Editing a minibinder against a bacterial N-acetyltransferase

The target was an N-acetyltransferase from the Terrabacteria group.

Target sequence: MTIRPAELRDLESLHAIYAHEVRTGTATFDLEPPSADAWRAWFDAHGSAQHPLVVAVRSLEERGERVVGYACLSPYRPHAAFAPTVELSVYLSADERGCGTGHALAQHVIDLARACPLTHRVVSVVTVGNEASERLHRRLGFAHCGTLHEVGRKFDSWHSVATWELPVEQSMAATEPS

Starting binder: MTRRERERRYVRIFANLIERAIANGNAESARYYFRFMYEFFGKSPDRFTRRVLRRLRRKIRRLR

The predicted pose of the binder on its target:
């Protein structure tokens, strides 16, 4: 399994992974998969040092590779004051769960965030009840900030979201070692 | 931490990331992340940063 920057050839695979989650899960609160044009605009908005998009790929027998998941860092909010804050997203194909791929993808983009001098914090929003994701965030060093109760409606049910934060900026205020 | 010490820390973090891509034979990631590193630190690098950039560029060229 290899993690690399996303390329345009990955666009349809990424769309399929996300669309499956839209239809079957609560990791996203989109109720319908995005259009091809909206997805392309989303893809084109990533690829910078501050807002990377990476894919996890596995070799196929005899030829090619299969995209099994992706991670990205996106703007936290549109106001300019929030520019130093990015939001983590990780999505896996349905059959990739439980293989450690989610951790590898998340750690990879967190490493990029730590290397980026423009980025101060990473934020993640996780649907409540996802114990695997909670363990993952704690292992990655995120702190739980709080829960917004029943703020989303999907599959004829109410869903809560938990917010997690991770400081990634290198400190300016160190004293010289003695 | 001084500004110079902070900048050198970011340079080391980026270099480590690129070195891991090189060690795994991942030329695509190594070249892509080198462009990011150069964007941040390549315009007016100090002597330390210049040496790191030169070494990484040389290693990446050998990858294909």
């Amino acid at each position: 399994m290899t993690i690399r920057p996303a390329e345009l050839r990955d666009l349809e695979s990424l769309h399929a992974i996300y669309a499956h989650e839209v239809r079957t899960g609560t990791a996203t609160f989109d109720l319908e998969p995005p259009s091809a044009d909206a997805w392309r605009a989303w893809f084109d908005a990533h690829g910078s040092a501050q807002h990377p998009l990476v894919v996890a790929v596995r070799s196929l027998e005899e030829r090619g590779e299969r995209v099994v998941g992706y991670a990205c860092l996106s703007p936290y909010r549109p106001h300019a004051a929030f520019a130093p804050t990015v939001e983590l997203s990780v999505y896996l194909s349905a059959d990739e769960r439980g293989c450690g791929t989610g951790h590898a993808l998340a750690q990879h983009v967190i490493d990029l965030a730590r290397a980026c001098p423009l980025t101060h914090r990473v934020v993640s929003v996780v649907t409540v009840g996802n114990e695997a994701s909670e363990r993952l965030h704690r292992r990655l060093g995120f702190a739980h900030c709080g829960t917004l109760h029943e703020v989303g409606r999907k599959f004829d049910s109410w869903h809560s979201v938990a917010t997690w934060e991770l400081p990634v900026e290198q400190s300016m205020a160190a004293t010289e070692p003695s | 931490m001084t500004r110079r010490e902070r900048e050198r820390r970011y340079v080391r973090i980026f270099a480590n990331l690129i070195e891991r891509a090189i060690a795994n034979g991942n030329a695509e990631s190594a070249r892509y992340y080198f462009r990011f590193m150069y964007e941040f630190f390549g315009k007016s690098p100090d002597r330390f940063t210049r040496r790191v950039l030169r070494r990484l560029r040389r290693k990446i060229r050998r990858l294909r």

All structures and outcomes here came from prediction rather than measurement and may not reflect real binding.

The first round tried p.Arg3Glu/p.Arg20Gln/p.Phe36Asp. Binder Arg3 had no steady contact, Arg20 formed a salt bridge with target Asp111, and Phe36 rested on target Ser48 and Ala49. Following these edits, the complex showed impaired predicted binding. Gln20 lost the salt bridge, Asp36 kept only Ala49, and Glu3 found no partner. Losing a charge pair and swapping a ring for a carboxylate could each have hurt. The starting design remained the incumbent.

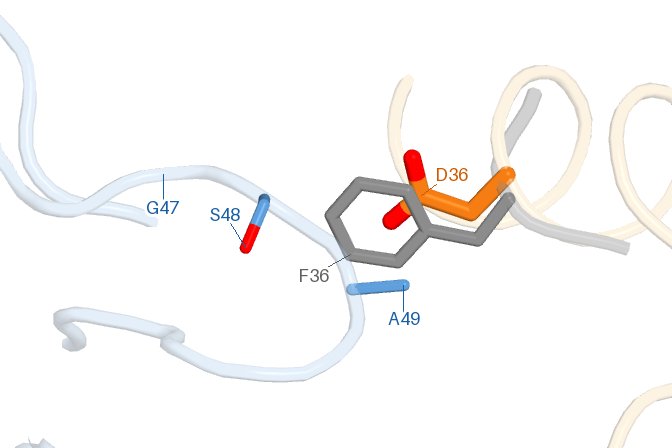
The p.Phe36Asp edit near target Gly47, Ser48 and Ala49, with the old side chain gray, the new one orange and target residues blue. These views use one predicted model apiece and draw its polar contacts as dashes; the text goes by what most predictions agree on, which may be fewer bonds.

Next came p.Tyr10Ile/p.Glu28Arg/p.Tyr32Met. Binder Tyr10 lay across target Arg114 to Pro117 and hydrogen-bonded to the Gln170 backbone. Binder Glu28 sat near the target's like-charged Glu7, while Tyr32 touched Pro5 and hydrogen-bonded to the Gly47 backbone. With this variant, binding was expected to fall sharply relative to the incumbent. No reliable placement emerged. Removing both tyrosines' hydrogen bonds was a plausible cause, though no edit was isolated.

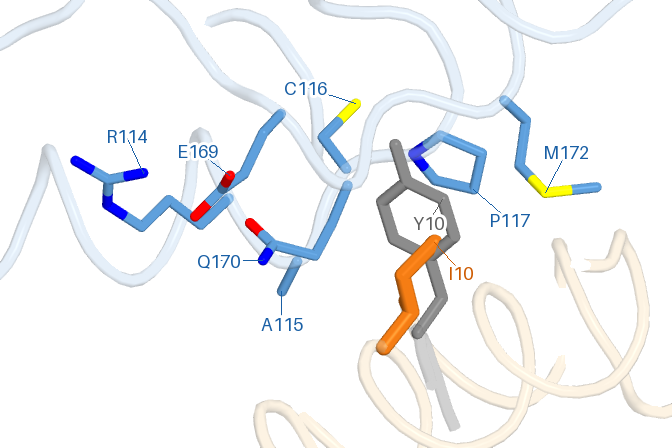
The p.Tyr10Ile edit beside target Arg114 to Pro117 and Gln170.

Round three tested p.Leu17Phe in the binder's first helix, where leucine touched target Asp111 and Leu112. Predicted binding after this edit was far better than the incumbent's. Phenylalanine kept both contacts and added His108, so the larger, flat side chain probably covered this stretch of target helix more fully. A hydrogen bond from binder Asn26 to the target Ile3 backbone disappeared, but the edit was carried forward.

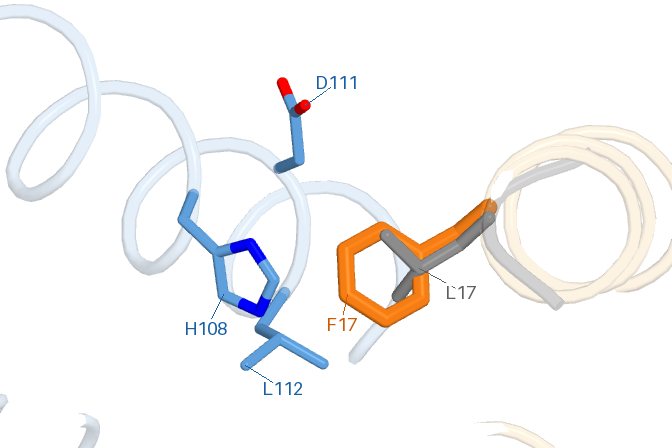
The p.Leu17Phe edit against target His108, Asp111 and Leu112.

In round four, p.Tyr10Phe removed the hydroxyl from a binder residue that touched target Ala115 to Pro117 and bonded to the Gln170 backbone. The modelled complex showed weaker binding. The ring kept Ala115 to Pro117 and met Glu169 and Met172, but the hydrogen bond vanished, as did binder Ile13's contact with Gln170. This suggested that a polar tip was useful here, and Tyr10 stayed.

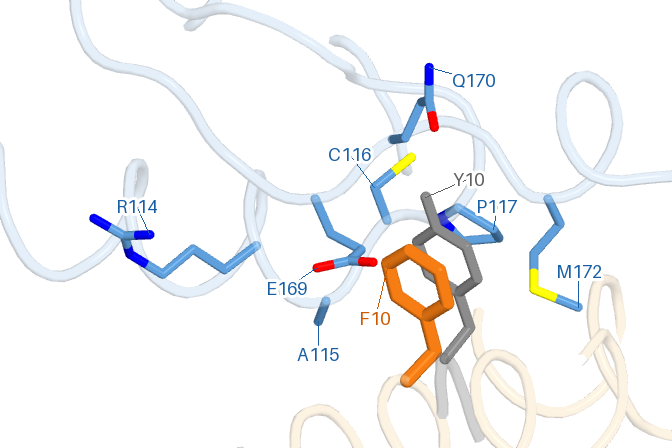
The p.Tyr10Phe edit near target Pro117, Glu169, Gln170 and Met172.

Round five made p.Phe36Trp in the binder's second helix, at the ring lying on target Ser48 and Ala49. Binding was expected to increase over the incumbent. Tryptophan held those contacts and added Gly47, Pro52 and Leu112, while binder Arg6 gained a hydrogen bond to the target Pro117 backbone. The broader ring apparently bridged the target's loop and helix, and this became the incumbent.

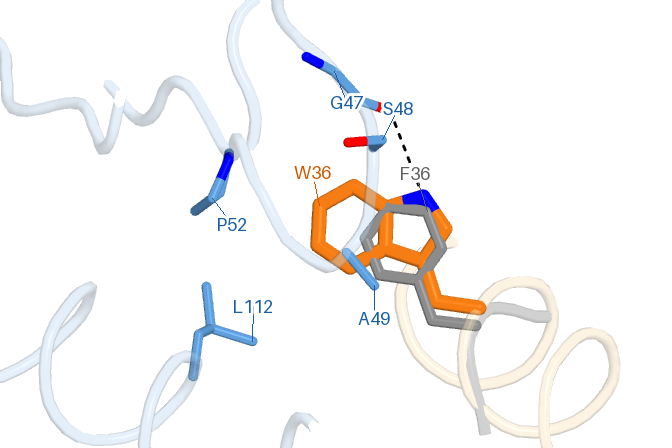
The p.Phe36Trp edit among target Gly47 to Ala49, Pro52 and Leu112.

Round six combined p.Met1Tyr/p.Phe14Val/p.Tyr33Glu. Binder Met1 touched target Ser171 and Met172, Phe14 covered Ala115, and Tyr33 lay on Pro5 and Leu112 while hydrogen-bonding to His108. Computed binding was far worse than the incumbent's, and the binder could not be placed with confidence. A charge against nonpolar Pro5 and Leu112 was one suspect, and reduced coverage of Ala115 another. All three edits were dropped.

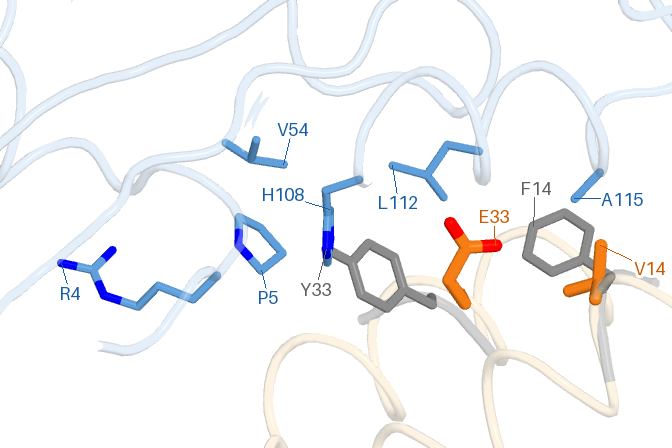
The p.Tyr33Glu and p.Phe14Val edits, laid onto the earlier design's pose, near target Pro5, His108, Leu112 and Ala115.

Round seven tried p.Tyr10Arg, replacing the binder ring that spanned target Ala115 to Pro117 and bonded to Gln170. The complex showed impaired predicted binding. Arginine touched only Ala115 and Pro117, and binder Arg6 lost its new hydrogen bond. Neighboring Arg9 picked up a salt bridge with target Glu169, but that apparently did not repay the losses in this background. The incumbent stood.

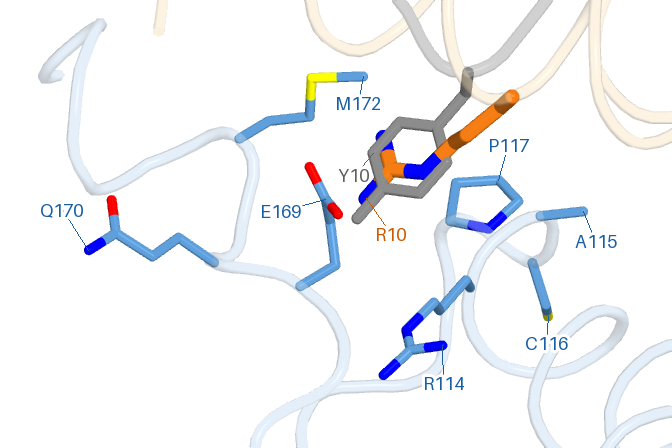
The p.Tyr10Arg edit near target Ala115, Pro117, Glu169 and Gln170.

Round eight tested p.Ser29Ala, where the binder's serine only grazed target Ile3, Arg4 and Pro5. Binding was expected to stay level with the incumbent. Alanine grazed the same residues, and although binder Asn26 regained its hydrogen bond, the serine hydroxyl seemed to matter little. The edit was not kept.

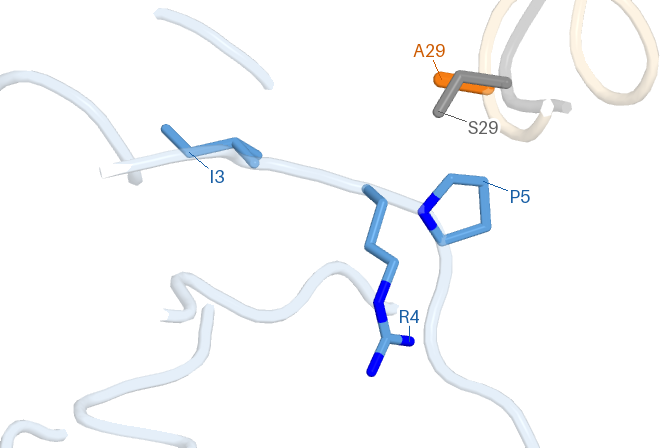
The p.Ser29Ala edit beside target Ile3, Arg4 and Pro5.

In round nine, p.Phe14Tyr added a hydroxyl to the binder ring resting on target Ala115. Predicted binding was far worse than the incumbent's. No trustworthy binding arrangement emerged, so there were no contacts to explain why this small change cost so much in this design. Phe14 stayed.

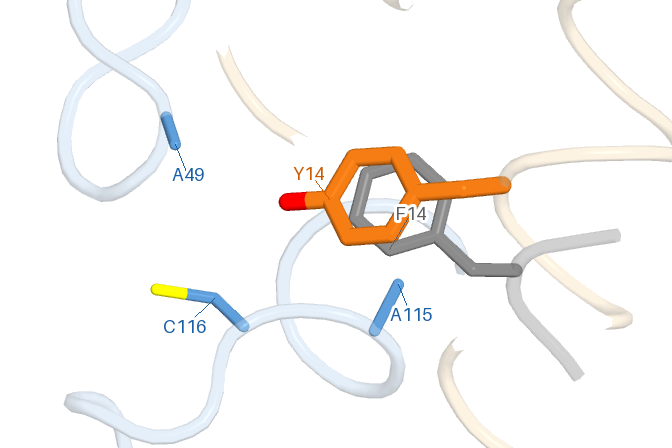
The p.Phe14Tyr edit near target Ala49, Ala115 and Cys116.

Round ten brought p.Phe17Tyr/p.Glu28Asp/p.Phe41Ile. Binder Phe17 covered target His108, Asp111 and Leu112, Glu28 lay near Glu7, and Phe41 brushed Pro117. Following these edits, predicted binding was severely impaired, and the binder's position was uncertain. A hydroxyl may have fitted poorly at position 17, but either companion edit could also have been responsible. None was retained.

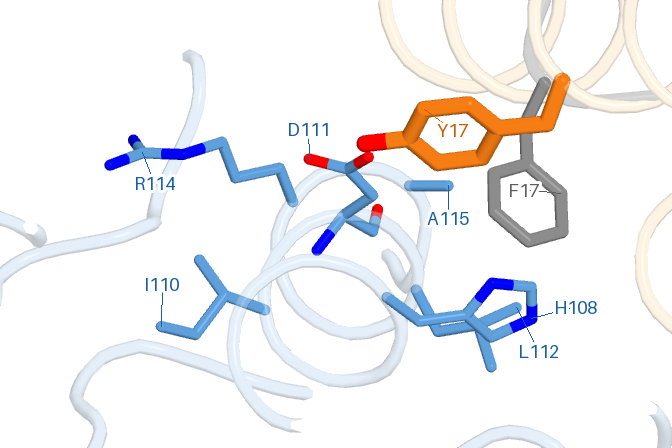
The p.Phe17Tyr edit, laid onto the earlier design's pose, near target His108, Asp111 and Leu112.

Round eleven tried p.Tyr10Arg/p.Tyr32Thr/p.Leu53Ile. Binder Tyr10 still held target Ala115 to Pro117 and Gln170, Tyr32 touched Pro5, and Leu53, in the third helix, had no steady target contact. Binding was expected to increase relative to the incumbent. This time Arg10 itself formed a salt bridge with Glu169 while touching Ala115 and Pro117. Thr32 kept Pro5, and Ile53 stayed off the target. Since arginine alone had fared worse, the other edits may have helped it settle differently, but the credit belonged to the combination. All three were carried forward.

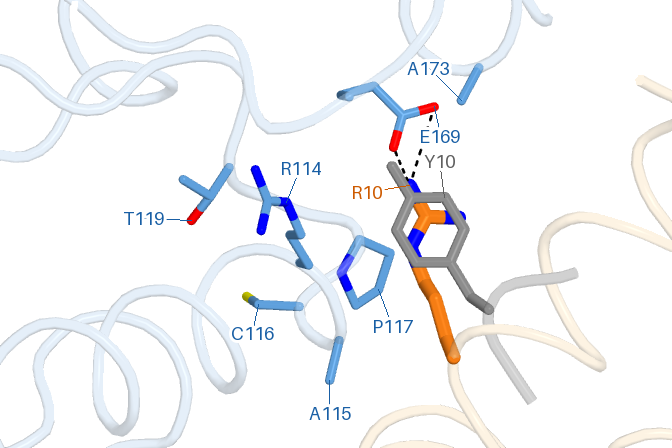
The p.Tyr10Arg edit with target Ala115, Pro117 and Glu169.

Round twelve tested p.Arg3Tyr/p.Phe17Trp/p.Phe41Ala. Binder Arg3 skimmed target Glu176, Phe17 sat on His108, Asp111 and Leu112, and Phe41 leaned on Pro117. Modelled binding was far worse than the incumbent's. Tyr3 reached target Ala174 to Pro177 and Trp17 kept the same partners, but Ala41 lost contact. Binder Ile13 also left Asp111 and Arg114, and Tyr33 left Leu112. Tryptophan may have crowded its neighbors, or the missing ring at 41 may have loosened the fit. The set was discarded.

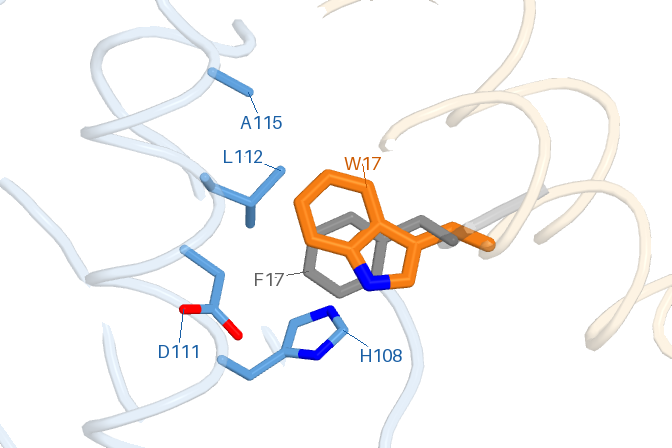
The p.Phe17Trp edit against target His108, Asp111, Leu112 and Ala115.

Round thirteen made p.Arg3Pro, where the binder's arginine had only fleeting contact with target Glu176. The complex showed essentially unchanged predicted binding. Proline had no steady partner and was probably tolerated because it sat so near the start of the helix. The incumbent stood.

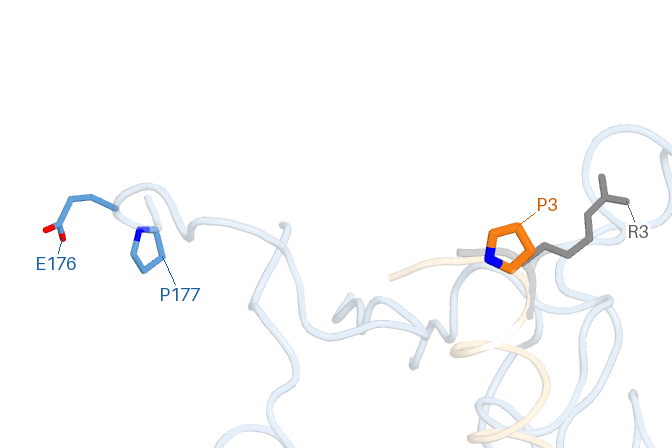
The p.Arg3Pro edit near target Glu176 and Pro177.

Round fourteen repeated p.Phe14Tyr on the newer incumbent, whose Phe14 still rested on target Ala115. Binding was expected to stay about level. Tyrosine kept that contact, and binder Arg10 gained a hydrogen bond to the target Arg114 backbone. The contrast with round nine suggested that tolerance for the hydroxyl depended on the surrounding sequence. Phe14 was retained.

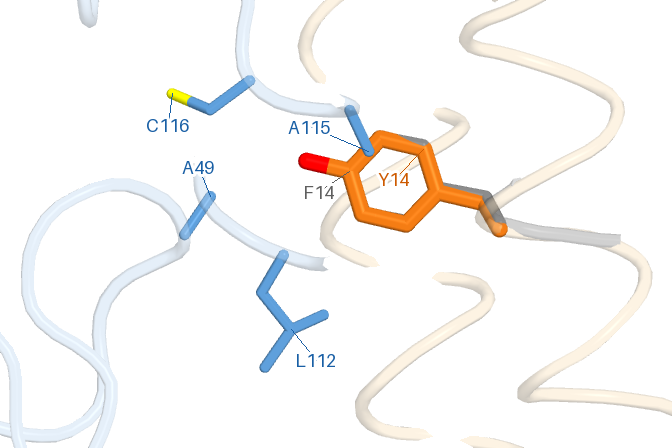
The p.Phe14Tyr edit near target Ala49, Leu112, Ala115 and Cys116.

Round fifteen revisited p.Ser29Ala, with the binder's serine lightly touching target Arg4 and Pro5. Predicted binding was on par with the incumbent's. Alanine settled against Pro5, but that small contact apparently added little, and serine stayed.

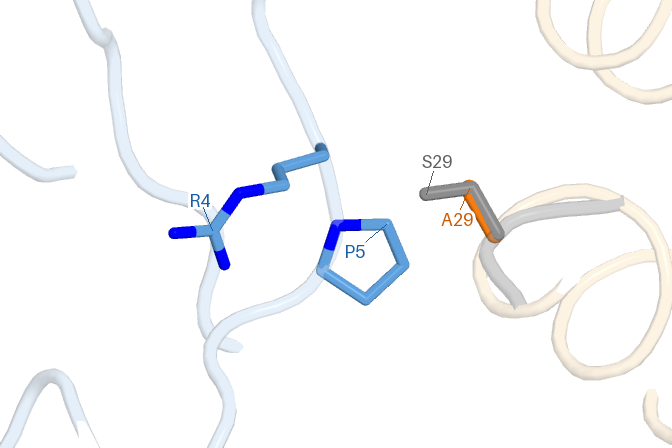
The p.Ser29Ala edit beside target Arg4 and Pro5.

Round sixteen tried p.Asn16Lys at a binder position with no steady target contact. The modelled complex showed unchanged binding. Lysine found no lasting partner either, despite the nearby target Asp111, which probably explained the lack of effect. It was not adopted.

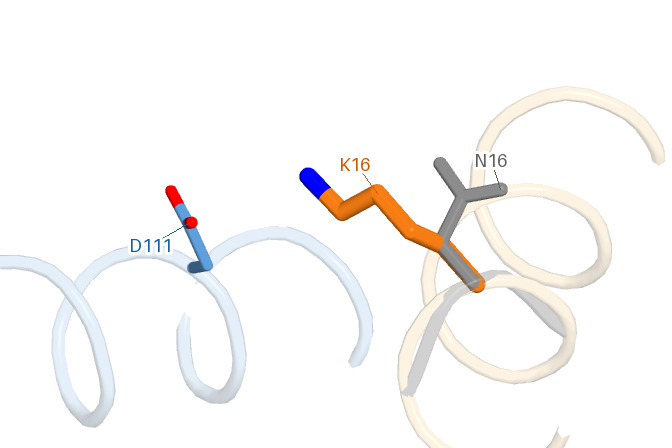
The p.Asn16Lys edit near target Asp111.

The best design was therefore the one from round eleven, carrying p.Tyr10Arg/p.Leu17Phe/p.Tyr32Thr/p.Phe36Trp/p.Leu53Ile. It had a confidently modelled interface and far better predicted binding than the start.

Final binder: MTRRERERRRVRIFANFIERAIANGNAESARTYFRWMYEFFGKSPDRFTRRVIRRLRRKIRRLR

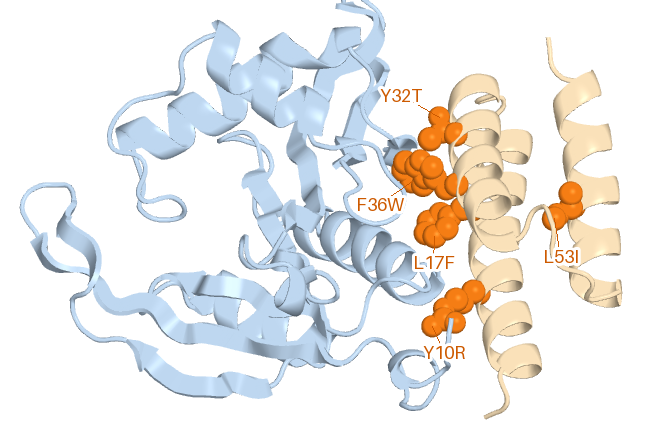
The whole final complex, with the target pale blue, the binder pale orange and side chains differing from the start as orange spheres.

Overall, the predictions favored aromatic coverage of the target helix from His108 to Ala115 and its neighboring loops. The clearest preferences were binder Phe17 over His108, Asp111 and Leu112, and Trp36 across Gly47 to Ala49, Pro52 and Leu112, with a hydrogen bond to the Gly47 backbone in the final model. Around them, binder Ile13 and Phe14 covered target Ala115, Tyr33 bonded to His108, Thr32 touched Pro5, and Phe40 and Phe41 lay on the Pro117 loop. Binder position 10 suited a long side chain with a polar tip, either tyrosine reaching target Gln170 or, alongside Thr32 and Ile53, arginine joining Arg6 at Glu169.

The predictions disfavored Phe10, and Tyr14 was at best neutral. Acids at binder positions 33 or 36, rings larger than phenylalanine at 17, and smaller residues at 14 or 41 also looked risky, although each appeared only in combined edits. The single edits at peripheral positions 3, 16 and 29 offered no predicted gain.